The target is ferredoxin:thioredoxin reductase.

Target sequence: MTTQELYELLKKTQEPKGYFFNKDRERVEDLLAALLLNKERYGYMSCPCRLASGDREKDRDIICPCLYREQDVAEYGSCYCNLYVSREWNASEGPHPYVPERRPADRLPF

Starting minibinder sequence: SLKEDEKLIKLILEAVQNGKDSLEPVVNYIVEVLKGRLSKRVIEKVREKVKDDKKKQKMFDKFLKMFEETKKAINN

Predicted starting complex, target first:
Amino acid sequence: MTTQELYELLKKTQEPKGYFFNKDRERVEDLLAALLLNKERYGYMSCPCRLASGDREKDRDIICPCLYREQDVAEYGSCYCNLYVSREWNASEGPHPYVPERRPADRLPF
Amino acid sequence: SLKEDEKLIKLILEAVQNGKDSLEPVVNYIVEVLKGRLSKRVIEKVREKVKDDKKKQKMFDKFLKMFEETKKAINN
Repeated sequence: MTTQELYELLKKTQEPKGYFFNKDRERVEDLLAALLLNKERYGYMSCPCRLASGDREKDRDIICPCLYREQDVAEYGSCYCNLYVSREWNASEGPHPYVPERRPADRLPF
Repeated sequence: SLKEDEKLIKLILEAVQNGKDSLEPVVNYIVEVLKGRLSKRVIEKVREKVKDDKKKQKMFDKFLKMFEETKKAINN
């Protein structure tokens, strides 16, 4: 699967839910490539901006789209990795707010 | 602690070996979990470990640049 094929699939399935790809095409391309690499390495599309444990059950909350996307997009307009944003976030010229780590510390692999 | 440094050195070296798509999780871990603490000792140890590999040296330079940029983004 190519990054373009993944792009088209995710755009089609996620936009109806209110989640749009970041208008920065280079960022999106890099993140999609990282998702495909994570799927190759771990067998699942672990968040490209977080350390994976390598255990699917331990990482279930950060399989993209992650458990935290909904609250982060609602509060900050963007998920942690900036892959998915609100329509309003994309319409804004910035600066956009920093998205802090919402994942509980006890789930971190270190 | 020296034990935490050794774990971090291993994480950075693994990311440097795996390439650009593996850098950001480690950068974010240092910024978020370690509160931006990346000691000179850790930096020097990584440079020593990659001194004979120009590709890894370039990747580590990219890692450090990403780390500094991420730290700046937090202060905005």

All structures and binding effects described here are computed predictions, not measurements.

The first variant is N28W+Y29M, on binder helix 2. N28 hydrogen-bonds to the backbone of target C49, and Y29 rests against target L51 and F110. Following these substitutions, predicted binding is severely impaired, so the starting design remains the template, the best design so far. The variant has no reliable pose. Losing the hydrogen bond or the aromatic packing could be responsible, but the two cannot be separated.

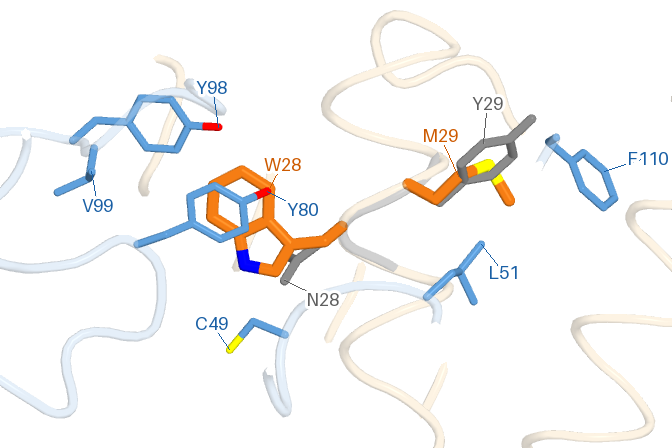
N28W+Y29M laid onto the template's pose, with old side chains gray, new ones orange, and target residues, including C49, L51 and F110, blue. These views use one predicted model apiece and draw its polar contacts as dashes; the description keeps to bonds found in a majority of the models.

P25I replaces a helix 2 proline nestled against target C49, R50 and L51. If tested, it should come out far behind the template. No dependable binding arrangement emerges, which suggests that this target loop accommodates a compact proline ring better than a branched side chain.

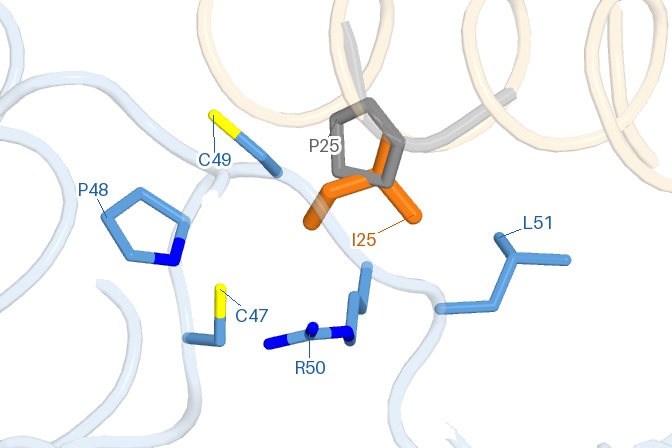
P25I laid onto the template's pose, beside target C49, R50 and L51.

E24R+E32D changes two helix 2 glutamates. E24 forms a salt bridge with target R27 and touches C49, while E32 hydrogen-bonds to target Y98 and touches E101. The prediction is enhanced binding, and this variant becomes the template. D32 hydrogen-bonds to both target Y80 and Y98, and binder N28 gains contact with Y80. R24 still touches target C49 but puts a positive charge near R27. The shorter acid may fit the tyrosines well enough to offset that repulsion, although neither substitution can be credited alone.

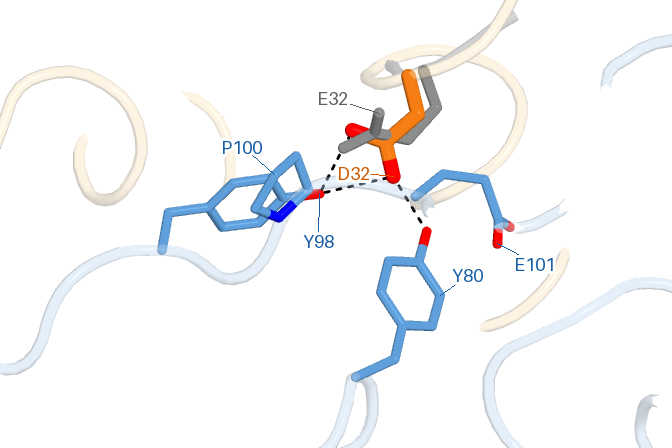
E32D with target Y80, Y98, P100 and E101.

D32H replaces the aspartate that bonds to both target tyrosines. This variant is predicted to bind less tightly than the template. Histidine touches both rings but hydrogen-bonds only to Y98. Binder N28 also loses target Y80, while binder D21 picks up target L37. The looser hold on Y80 plausibly contributes to the decline.

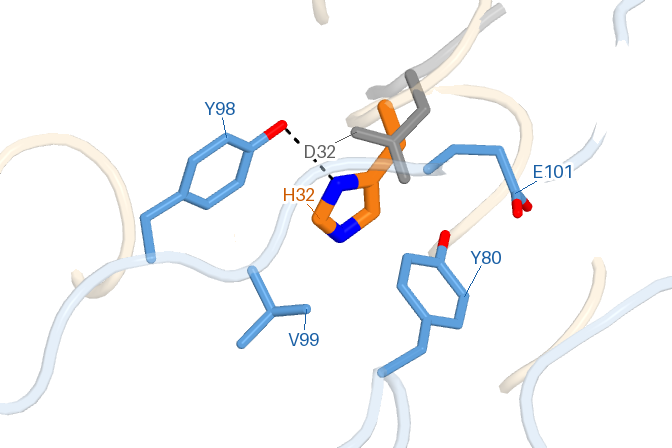
D32H with target Y80, Y98, V99 and E101.

K7Y+A73I alters K7 on helix 1, which has no lasting target contact, and A73 on helix 4, which grazes target Y98. Set against the template, the pair is predicted to underperform. Y7 reaches target F110 and I73 leans on Y98, but binder L11 loses F110, and binder D21 sits near the like-charged target D30. The new tyrosine may simply displace a useful contact.

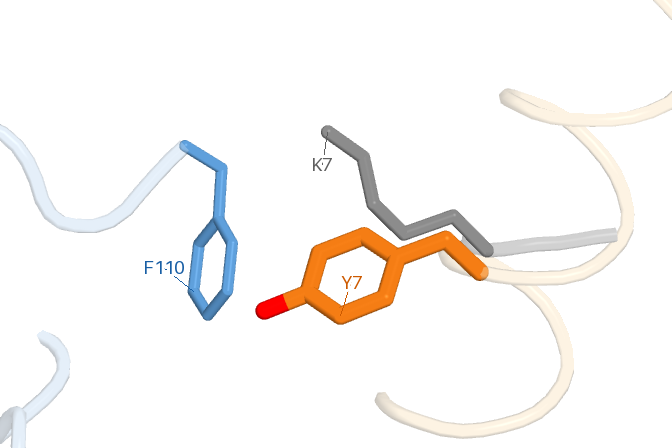
K7Y with target F110.

L11Y enlarges the helix 1 leucine that lies against target F110. With this substitution, the modelled complex shows impaired binding. Tyrosine still meets F110, so the contacts alone do not explain the result. Its larger, more polar side chain may suit this hydrophobic spot less well.

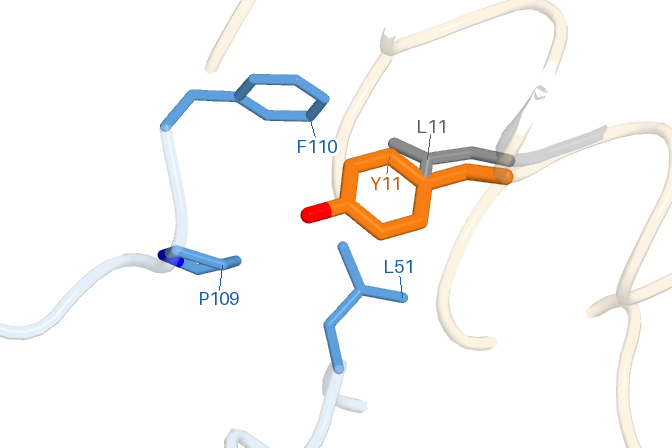
L11Y with target L51, P109 and F110.

D32Y returns to the aspartate bonded to target Y80 and Y98. In a test, it would be expected to fall far behind the template. The variant cannot be placed on the target with confidence. A rigid, bulky ring probably cannot reproduce the short aspartate's hydrogen-bond geometry.

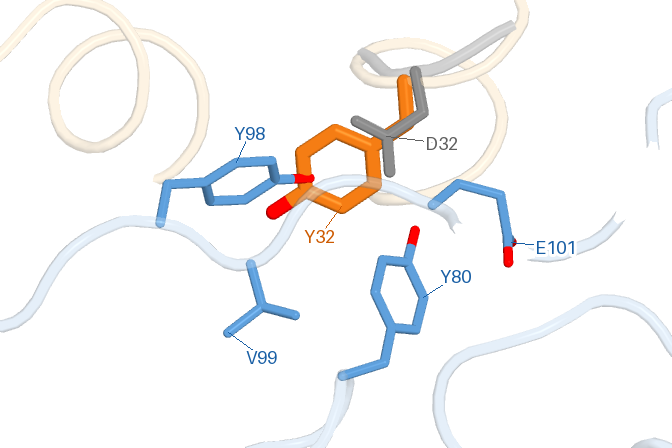
D32Y laid onto the template's pose, near target Y80 and Y98.

R24I removes the arginine that touches target C49 and sits close to target R27. The computed verdict is reduced binding. Isoleucine keeps the C49 contact and ends the pairing of like charges, so the contacts offer no clear explanation. Removing an apparent repulsion does not necessarily improve a design.

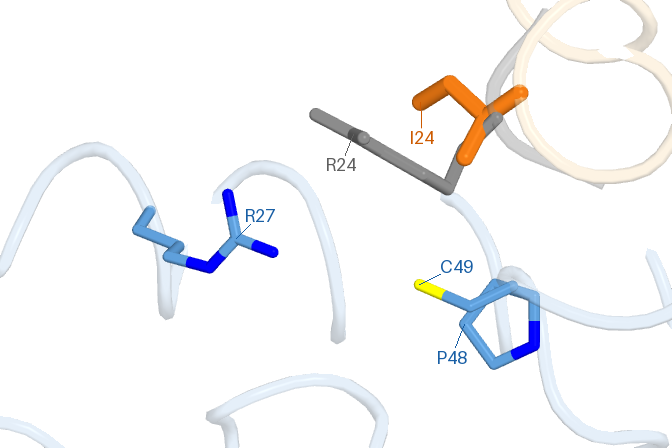
R24I with target R27, P48 and C49.

D32R reverses the charge of the residue lying against target Y80, Y98 and E101. This variant is expected to bind about as well as the template, which keeps D32. Arginine touches both tyrosines and hydrogen-bonds to the backbone of target V99. Binder L11 and R24 gain target L51 and L31, respectively. Binder N28 now rests on target C49 but loses its hydrogen bond there and its Y80 contact. These gains and losses appear to cancel.

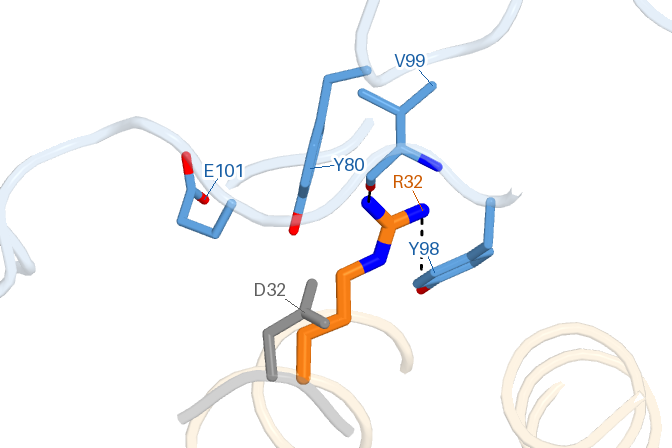
D32R with target Y80, Y98, V99 and E101.

D32W puts the largest aromatic side chain in place of the same tyrosine-bonding aspartate. Its predicted standing is below the template. Tryptophan lies against target Y80, P100 and E101 without hydrogen bonds, while binder L11 gains target L51 and binder A73 gains target Y98. The extra packing seems not to repay the lost polar interactions.

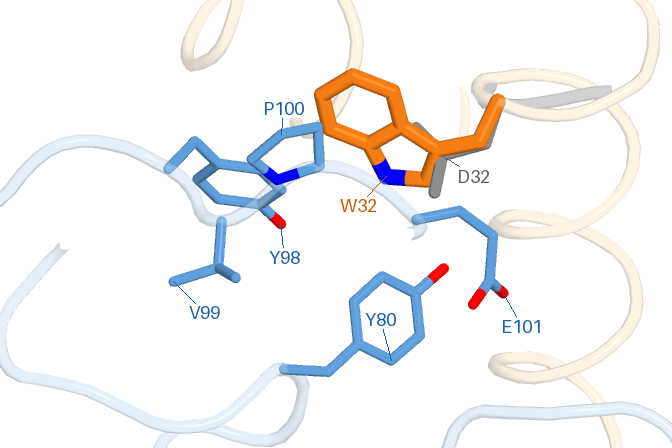
D32W with target Y80, Y98, P100 and E101.

In D21P+P25K, the old D21 only brushes target D30, A33, A34 and L37, whereas P25 fits against the target loop from P48 to L51. Following these changes, computed binding is greatly impaired. No convincing pose is found. Lysine may be too long and polar for the proline's site, though a new proline at 21 could also disturb helix 2.

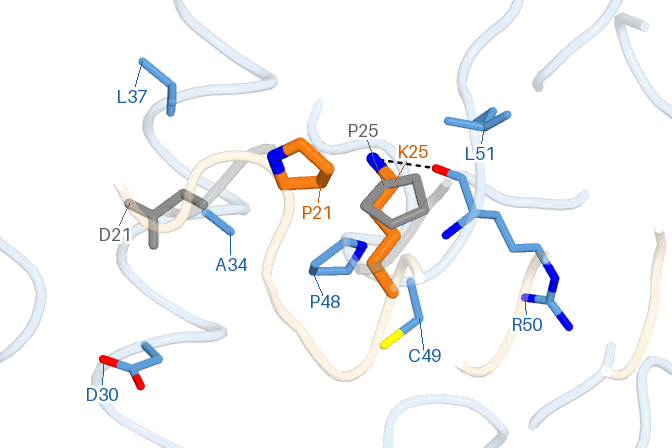
D21P+P25K with target A34, L37 and P48 through L51.

I74A trims a helix 4 isoleucine that touches target Y98. If tested, it should come out ahead of the template, and it is carried forward. Alanine still touches Y98, so no change of partner explains the gain. Perhaps the smaller side chain lets the helix settle more comfortably against the ring.

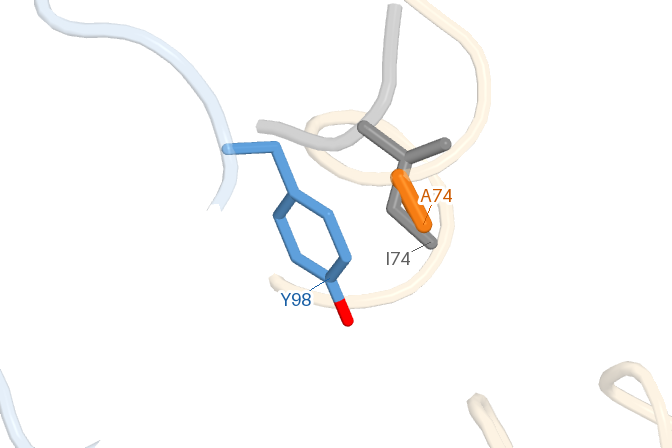
I74A with target Y98.

N18D adds a negative charge on helix 1, where asparagine makes only glancing contact with target R41. The prediction is essentially unchanged binding, and the template keeps N18. Aspartate does form a salt bridge with R41, but the cost of drawing both charges away from water may cancel the benefit.

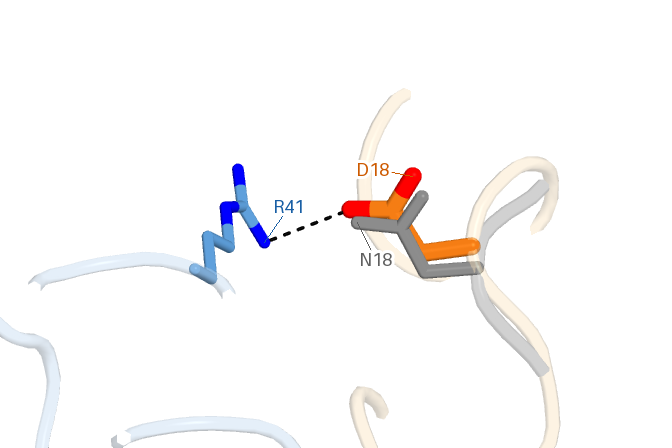
N18D with target R41.

D21P+P25T replaces D21, which now rests on target A34, and P25, which contacts target P48 through L51. This variant is predicted to bind far less tightly than the template. T25 hydrogen-bonds to the backbone of target P48, P21 moves to target L51, and binder K20 engages target L37, E40 and R41. Meanwhile, binder L11 loses target F110, and binder N28 loses its bond to target C49. The binder appears to shift into a poorer position, for which either substitution could be responsible.

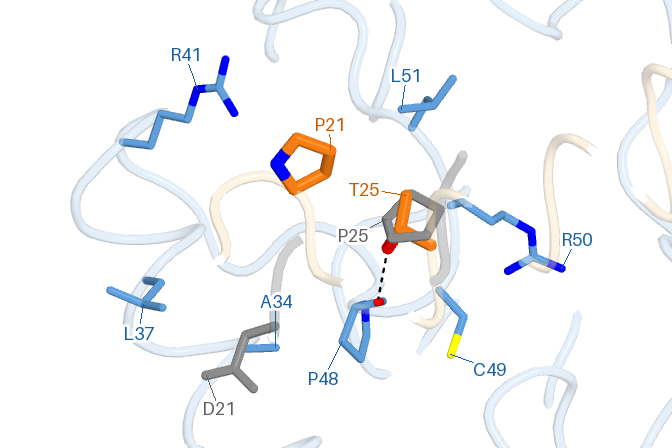
D21P+P25T with target A34, L37, R41 and P48 through L51.

L11I+Y29K changes two residues that both lie against target L51 and F110. Compared with the template, the pair is predicted to underperform. I11 retains only F110, while K29 touches both and hydrogen-bonds to the F110 backbone. Poorer hydrophobic coverage is a plausible cause, whether from the reshaped residue 11 or the missing ring at 29.

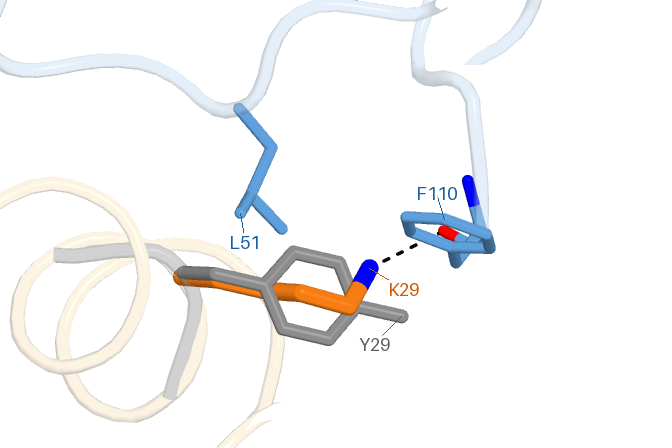
Y29K with target L51 and F110.

T70K lengthens a helix 4 residue that only just reaches target Y98. Following this substitution, the modelled complex shows improved binding, and the variant becomes the template. K70 lies against Y98, and binder R24 gains contact with target L31. Lysine's long hydrocarbon stem probably covers ring surface that threonine cannot reach.

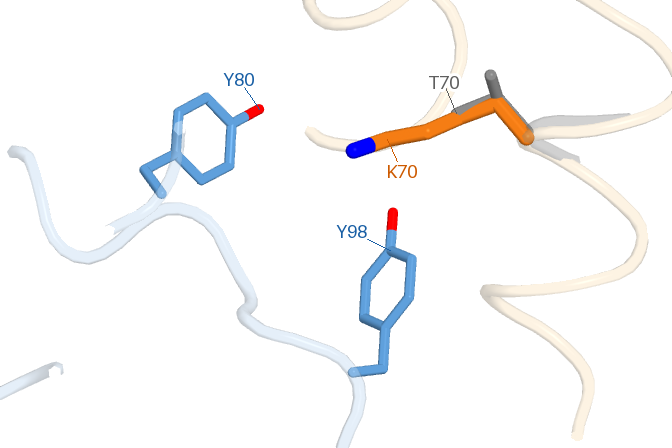
T70K with target Y80 and Y98.

The best design overall carries E24R+E32D+T70K+I74A. Its interface is modelled with confidence, and it is predicted to bind far better than the starting design.

Final sequence: SLKEDEKLIKLILEAVQNGKDSLRPVVNYIVDVLKGRLSKRVIEKVREKVKDDKKKQKMFDKFLKMFEEKKKAANN

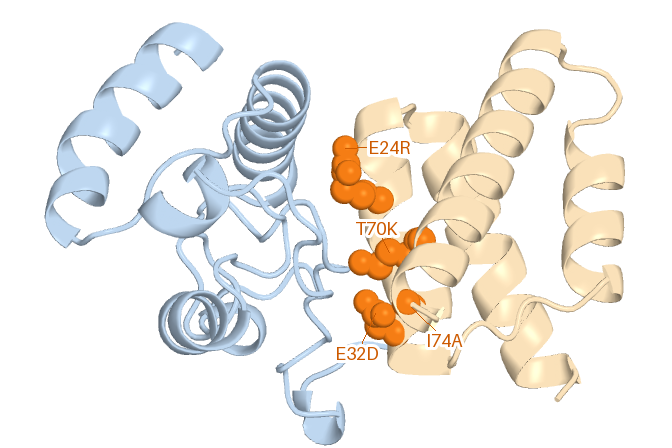
The whole final complex, with the target pale blue, the binder pale orange, and side chains that differ from the start as orange spheres.

The predictions favor a binder that holds helix 2 against the target's P48 to L51 loop, with compact P25 on the loop and N28 bonded to the C49 backbone. Binder L11 and Y29 supply hydrophobic cover for target L51 and F110, although positions 28 and 29 are probed only in paired substitutions. At binder position 24, arginine is preferred to isoleucine despite nearby target R27.

Around target Y80 and Y98, the predictions favor a short hydrogen-bonding aspartate at binder position 32, with flexible arginine about equal, plus a long lysine at 70 and a small alanine at 74. They argue against replacing P25, placing aromatic rings at 32 or tyrosine at 11, and accepting new peripheral contacts at the expense of the binder's L11 contact with target F110.